The target is large ribosomal subunit protein uL23 from Polaromonas sp., and the binder is a nanobody, numbered sequentially along its chain. All structures and binding outcomes here are predictions from modelled complexes, not measurements.

Target: MSAVNSKTKFDEGRLMQVLVAPIVSEKATMIADKTNAVTFKVLQDATKFEIKAAVQLMFKVDVQSVAVLNIKGKTKRFGKSVGRRDNIRKAYVTLKPGQELNLGGESA

Starting nanobody: QVQLVETGGGSVQAGDSLTLSCAASERLSNLLVLGWYRQVPGKEREPVAALYVRVDKPNYADSVEGRFTISRDNAKNTMYLRMSSLKPEDTAVYYCAAVKLSSSGYLNLYWGQGTQVTVSS

This is the structural model for those sequences.
Amino acid sequence: MSAVNSKTKFDEGRLMQVLVAPIVSEKATMIADKTNAVTFKVLQDATKFEIKAAVQLMFKVDVQSVAVLNIKGKTKRFGKSVGRRDNIRKAYVTLKPGQELNLGGESA
Amino acid sequence: QVQLVETGGGSVQAGDSLTLSCAASERLSNLLVLGWYRQVPGKEREPVAALYVRVDKPNYADSVEGRFTISRDNAKNTMYLRMSSLKPEDTAVYYCAAVKLSSSGYLNLYWGQGTQVTVSS
Repeated sequence: MSAVNSKTKFDEGRLMQVLVAPIVSEKATMIADKTNAVTFKVLQDATKFEIKAAVQLMFKVDVQSVAVLNIKGKTKRFGKSVGRRDNIRKAYVTLKPGQELNLGGESA
Repeated sequence: QVQLVETGGGSVQAGDSLTLSCAASERLSNLLVLGWYRQVPGKEREPVAALYVRVDKPNYADSVEGRFTISRDNAKNTMYLRMSSLKPEDTAVYYCAAVKLSSSGYLNLYWGQGTQVTVSS
């Protein structure tokens, strides 16, 4: 075993960068009201696991699930599309409904 | 209901600086994310800067990193976007936004009315 004390991939600096910004279109607002989900623009190489950890770290909430979606940008010049990475990566993060009120970071 | 009111928009020339302000109707510490977004007619509103309140960490869109700074004054319930080295491509309506966790554990999103920023060559 050659790993030292950094077996975990979770660097707090990395996690703080994963959530680029909430996506705050009218559609994202309607989804959040109906499905207890929040939508974020995230780093293009962010994994679902990193996204879940970032939300729990930055908001002190419990996350139920994460779904990701890659969206091509507005570039329409089909001689030069970005083939392996989309321009926008979105995450739909479903929070556990909080009758326990996970505000402030306590979960019990 | 969180009310957000932007001020500070206007017309400037390329290379100028401009600072936007956004007053909130409640304490900023009650909010999870403070954000600035912009919209060009015919396009979707895009994020410019976000401040994650509980960890006090700003993030910026690539197109503005190094030029724009989000900040806040908790005593005044006001967030700011300082924009420097402005370019014509920064011309847009700028909106402040906030994400709040409701008492039932849902995330709610609130918008300001928008303020126009125009950058001429």

At the start, binder Tyr37, Tyr52 and Asn59 hydrogen-bond to the target's backbone between Leu19 and Pro22. CDR1 and CDR2 cover target Met58 and Phe59, while CDR3 reaches Val24, Val38 and Leu95. Each mutant is built on and compared with the template, the best design so far.

Is predicted binding increased, decreased or unchanged by Tyr52Asn and Gly105Leu?

Result: Greatly decreased, with no reliable pose. In the template, Tyr52 of CDR2 bonds to the backbone of target Leu19 and Ala21 and lies against Met58 and Phe59. Asparagine probably cannot span that surface, though leucine might also crowd CDR3.

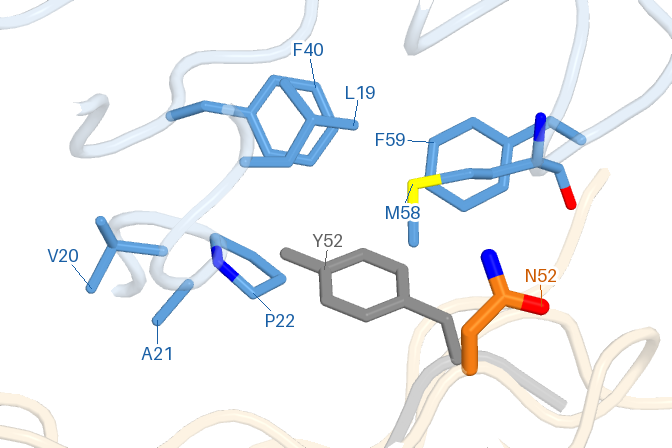
Tyr52Asn is overlaid on the template pose near target Leu19, Met58 and Phe59, with the old side chain gray, the new one orange and target residues blue. In every panel, a dashed line is a polar contact in that particular model; a bond that most other predictions lack is treated as absent in the text.

Which way does predicted affinity move with Leu32Tyr, Pro58Thr and Ser104Arg?

Result: Upward, and this becomes the template. In CDR1, Leu32 touches only target Phe59, whereas the larger Tyr32 adds Val61 and Leu103. Neither Thr58 nor Arg104 makes lasting contact, so the ring is a plausible but unproven cause.

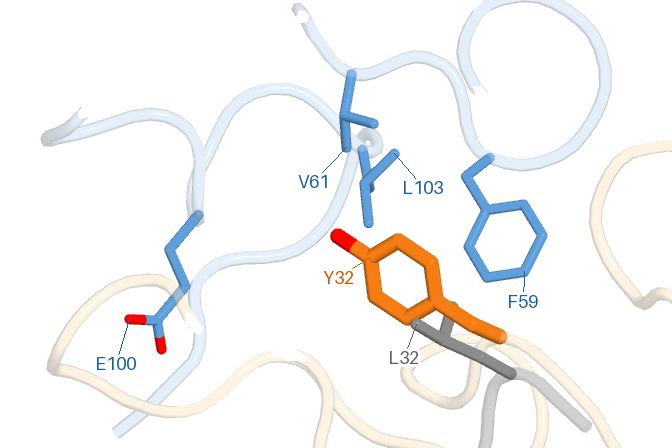
Leu32Tyr is shown with target Phe59, Val61 and Leu103.

Would swapping in Ala50Gly and Gly105Asp be a predicted upgrade?

Result: No, a large downgrade, without a dependable pose. Binder Ala50 only grazes target Val20, and Gly105 only grazes Leu95, so lost contacts explain little. CDR3 may need glycine's flexibility at 105.

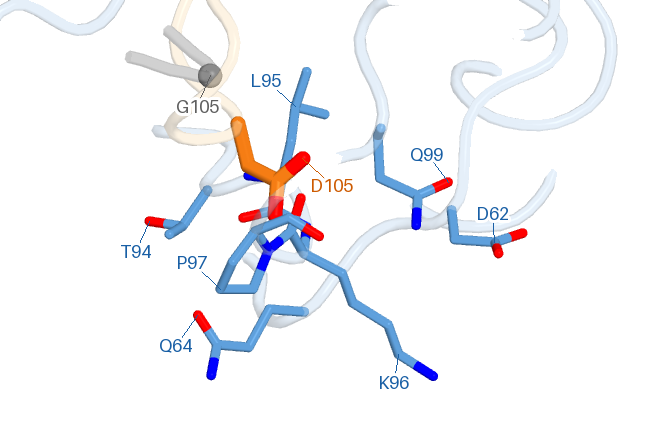
Gly105Asp is overlaid on the template pose near target Leu95 and Lys96.

Is the Tyr52Leu, Ser103Ala, Leu107Asn mutant expected to keep, gain or lose binding?

Result: Likely to lose a great deal, and no pose is trustworthy. Binder Ser103 is peripheral, but Leu107 in CDR3 nestles among target Val38, Phe40, Phe59 and Leu95. Polar asparagine seems ill suited to that oily patch, and leucine at 52 cannot supply tyrosine's hydrogen bond.

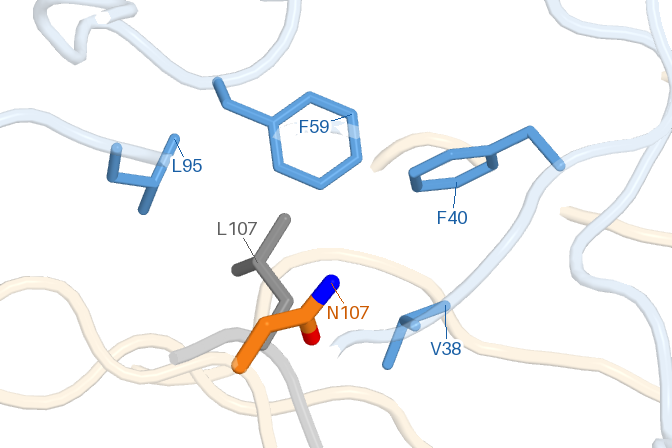
Leu107Asn is overlaid on the template pose among target Val38, Phe40, Phe59 and Leu95.

Do Tyr32Phe, Ser102Asp and Asn108Asp increase or decrease predicted binding, or leave it unchanged?

Result: They decrease it sharply, leaving the pose uncertain. Phenylalanine keeps the ring that meets target Phe59 but drops the hydroxyl. Binder Ser102 and Asn108 hardly engage the target, so contacts offer no clear explanation, though two new negative charges in CDR3 may be costly.

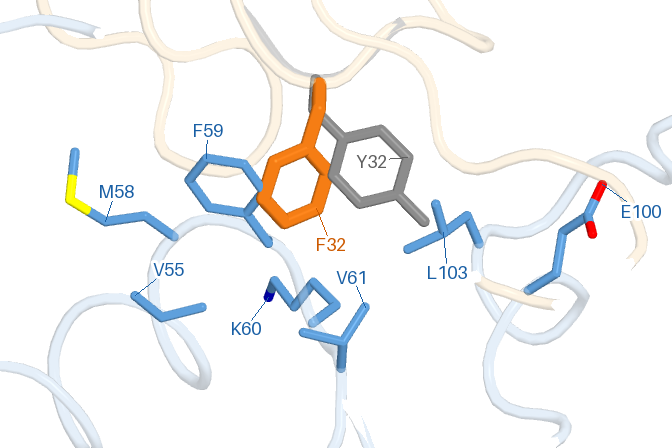
Tyr32Phe is overlaid on the template pose near target Phe59, Val61 and Leu103.

Where does predicted affinity go with Tyr32Leu and Leu109Asn?

Result: Downward, and the pose shifts. Binder residue 32 keeps target Phe59 but gives up Val61 and Leu103, again suggesting that tyrosine's reach helps. In CDR3, Asn109 rests on target Val24, which Leu109 only brushes.

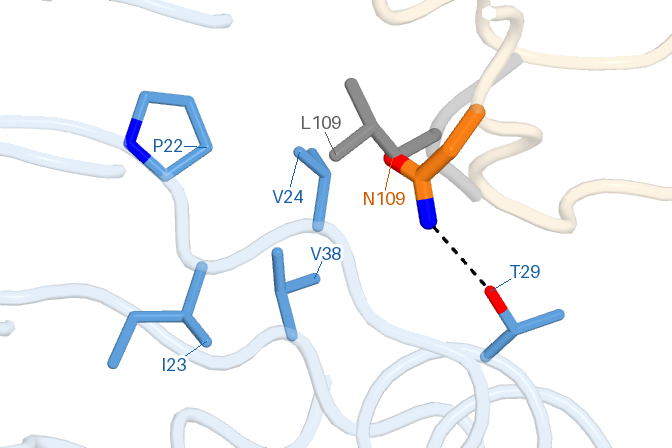
Leu109Asn is shown with target Pro22, Ile23 and Val24.

Suppose Tyr52Phe and Val99Ile go in: is that an upgrade in the model?

Result: No, a steep downgrade. Binder Phe52 still covers target Leu19, Met58 and Phe59, and Ile99 still meets Pro22, but the hydrogen bond to Leu19 disappears. The pose moves, and binder Leu107 leaves target Leu95. The missing hydroxyl is a likely cause, although isoleucine's bulk could contribute.

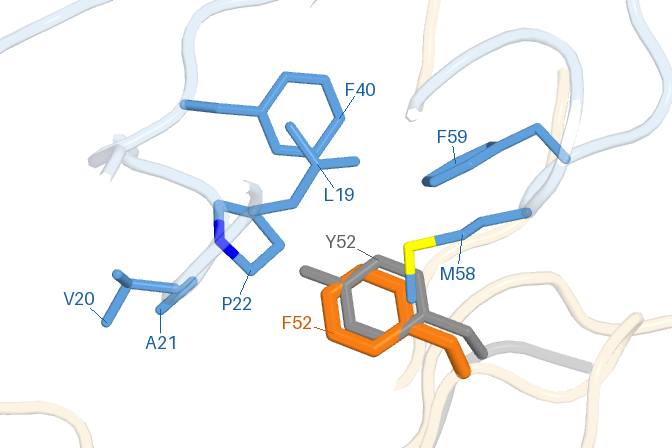
Tyr52Phe is shown with target Leu19, Met58 and Phe59.

Should we expect Ser29Phe with Ala50Pro to keep, gain or lose binding?

Result: Likely to gain, and both replacements enter the template. In a shifted pose, Pro50 of CDR2 sits against target Ala21, whereas alanine only skims Val20. Its compact, nonpolar ring may fill a gap. Binder residue 29 has no stable contact before or after.

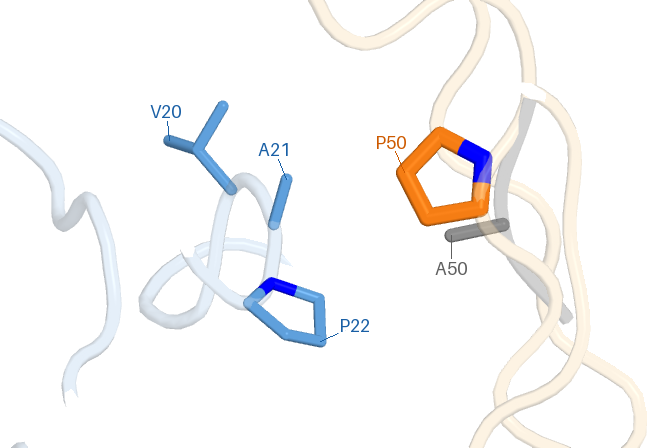
Ala50Pro is shown with target Val20, Ala21 and Pro22.

Is modelled binding increased, decreased or unchanged by Asn30Arg and Lys100Phe?

Result: Increased, so both carry forward. In CDR1, Asn30 touches target Leu103, while Arg30 meets Leu101, perhaps using its long hydrocarbon stem. Binder Phe100 loses lysine's faint contact with target Leu103. The pose adjusts and binder Tyr52 gains target Pro22, so the benefit may be partly indirect.

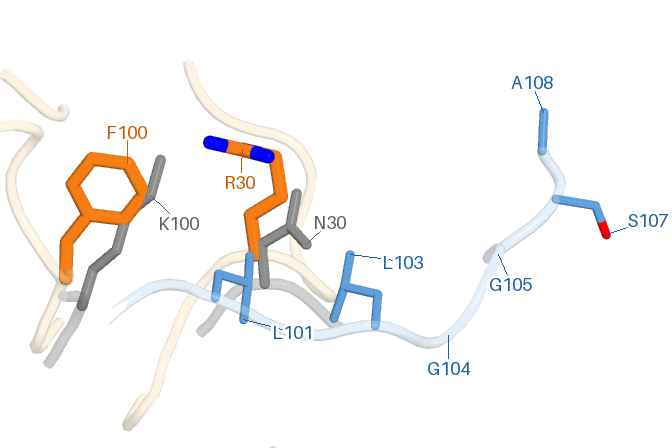
Asn30Arg and Lys100Phe are shown with target Leu101 and Leu103.

In which direction do Leu101Gly and Leu109Tyr move predicted affinity?

Result: Far downward, with no credible pose. In the template's CDR3, Leu101 lies against target Gln99 and Glu100, and Leu109 now fits against Val24 and Ala28. Glycine removes one side chain, and tyrosine may be too bulky to replace the other.

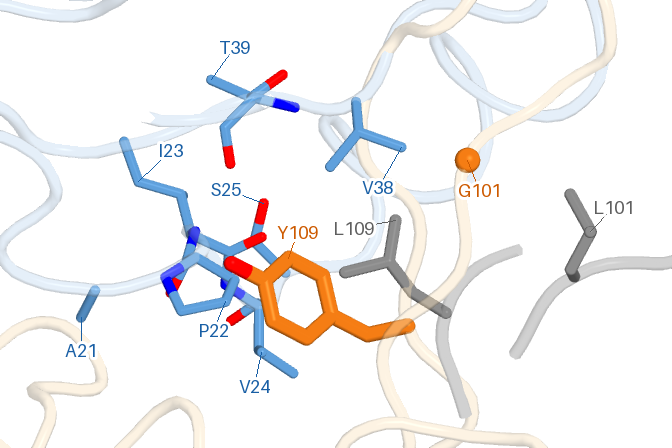
Leu101Gly and Leu109Tyr are overlaid on the template pose, with target Ile23, Val24 and Ser25 drawn.

Would Phe29Ser with Leu109Val count as a predicted upgrade?

Result: No, a major downgrade. Binder Phe29 touches target Leu103 in the current template, and serine does not. The shorter Val109 keeps target Val24 but misses Ala28, while framework Trp111 loses target Ser25 and Glu26. Both replacements remove nonpolar surface, so either could be responsible.

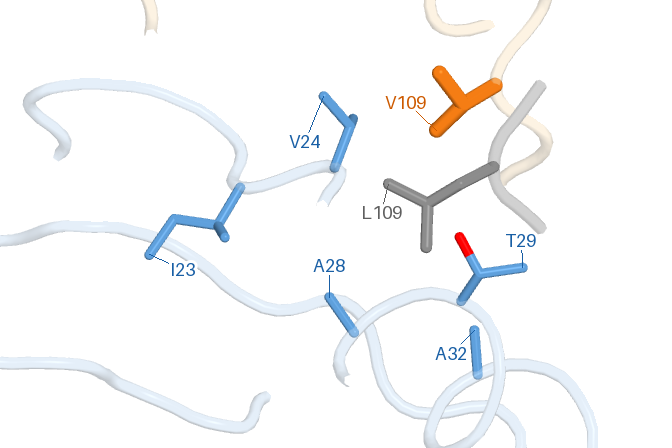
Leu109Val is shown with target Val24 and Ala28.

Is the Phe29Ser, Arg30Asn mutant expected to keep, gain or lose binding?

Result: Likely to lose heavily. Binder Ser29 lets go of target Leu103, and Asn30 trades Leu101 for a glancing touch on Leu103. Binder Trp111 again loses target Ser25 and Glu26, though Leu109 is intact, suggesting that CDR1 helps position the whole nanobody.

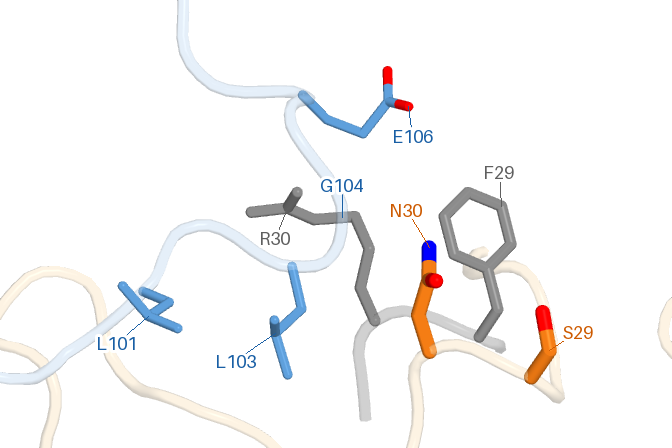
Arg30Asn and Phe29Ser are shown with target Leu101 and Leu103.

What do Val33Ala and Tyr52Trp do to predicted binding: increase it, decrease it or neither?

Result: They decrease it greatly, and no convincing pose emerges. Binder Val33 and Tyr52 both press on target Pro22 and Phe59. Alanine probably leaves a gap, while tryptophan is bulkier and lacks the hydroxyl presumed to bond to target Leu19.

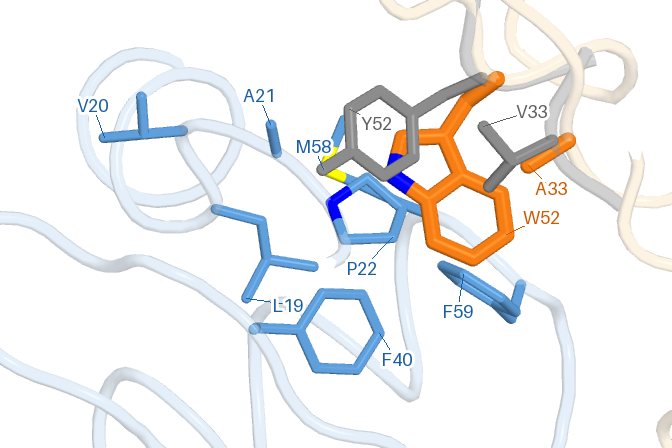
Tyr52Trp and Val33Ala are overlaid on the template pose near target Leu19, Pro22 and Phe59.

Which way do Arg27Gln, Asn59Ser and Leu109Asn send predicted affinity?

Result: Steeply downward, with the pose unresolved. In the template, Arg27 touches target Ala108, Asn59 bonds to the Leu19 backbone, and Leu109 covers Val24 and Ala28. Serine may be too short for that bond and asparagine too polar for that patch, but the effects cannot be separated.

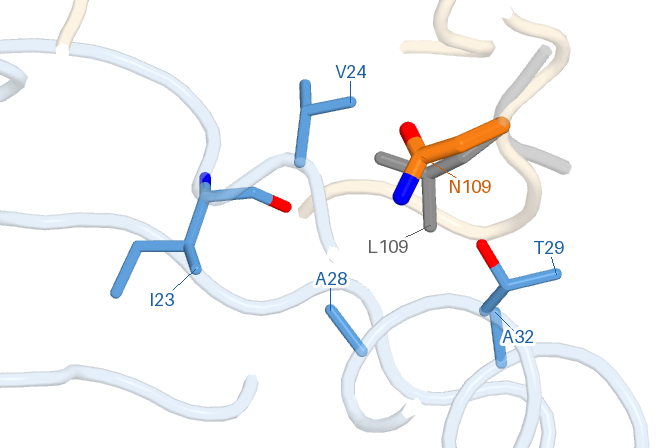
Leu109Asn is overlaid on the template pose near target Val24 and Ala28.

If Phe29Ile and Leu109Gly are swapped in, is an upgrade expected?

Result: No, a large downgrade. Binder Ile29 is nonpolar yet misses target Leu103, hinting that shape matters. Gly109 loses target Ala28 and scarcely reaches Val24, from which binder Tyr37 and Ala97 also withdraw.

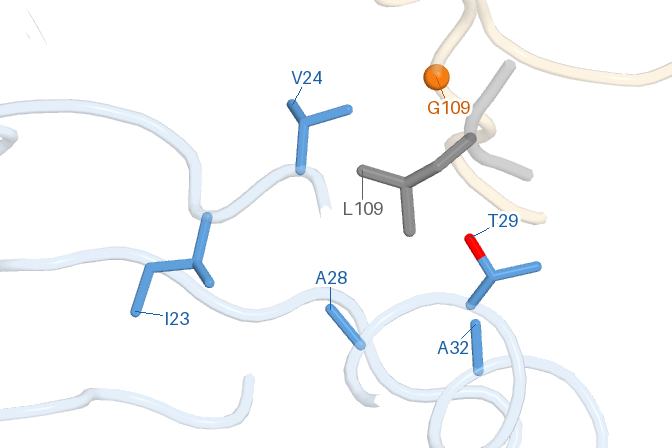
Leu109Gly is shown with target Val24 and Ala28.

Are Arg27Trp and Val55Ala expected to keep, gain or lose binding?

Result: Likely to lose much of it, with no settled pose. Val55 in CDR2 contacts target Met16 and Met58, which alanine may be too small to reach. Tryptophan also puts a rigid ring where flexible Arg27 meets target Ala108.

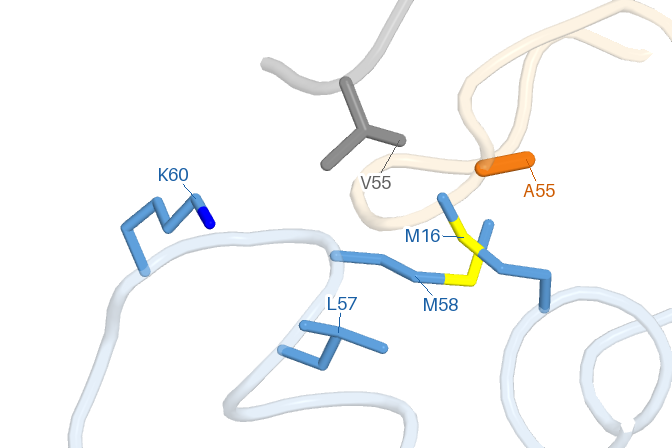
Val55Ala is overlaid on the template pose near target Met16 and Met58.

The best design carries Ser29Phe, Asn30Arg, Leu32Tyr, Ala50Pro, Pro58Thr, Lys100Phe and Ser104Arg. It is predicted to bind far better than the starting nanobody, with a confidently modelled interface.

Final nanobody: QVQLVETGGGSVQAGDSLTLSCAASERLFRLYVLGWYRQVPGKEREPVAPLYVRVDKTNYADSVEGRFTISRDNAKNTMYLRMSSLKPEDTAVYYCAAVFLSSRGYLNLYWGQGTQVTVSS

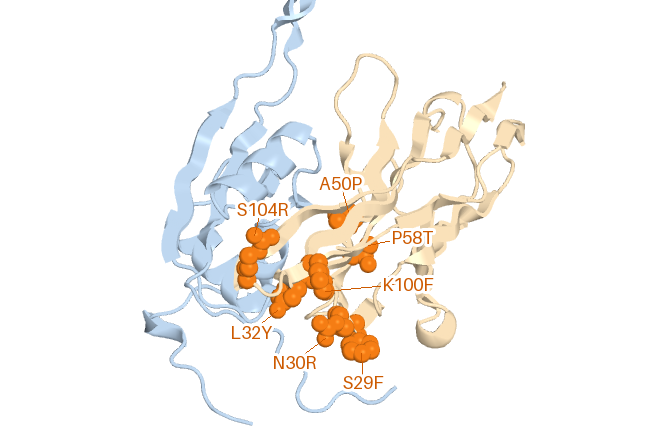
The final complex shows the target in pale blue, the binder in pale orange and side chains that differ from the start as orange spheres.

For this target, the predictions favor broad nonpolar packing anchored by hydrogen bonds to its backbone. Binder Tyr52 and Asn59 bond to target Leu19, and Tyr37 to Pro22. CDR1 does best with Phe29, Arg30 and Tyr32, whose large side chains reach target Phe59, Val61, Leu101 and Leu103. Compact nonpolar residues suit binder positions 33, 50 and 55, and leucines suit 101, 107 and 109, with Leu109 joining Trp111 around target Val24.

The predictions argue against replacing binder Tyr52, even with another aromatic, shrinking the nonpolar contacts or making them polar, and disturbing Gly105 or adding aspartates to CDR3. Every mutant combines replacements, so each single-position preference remains an inference.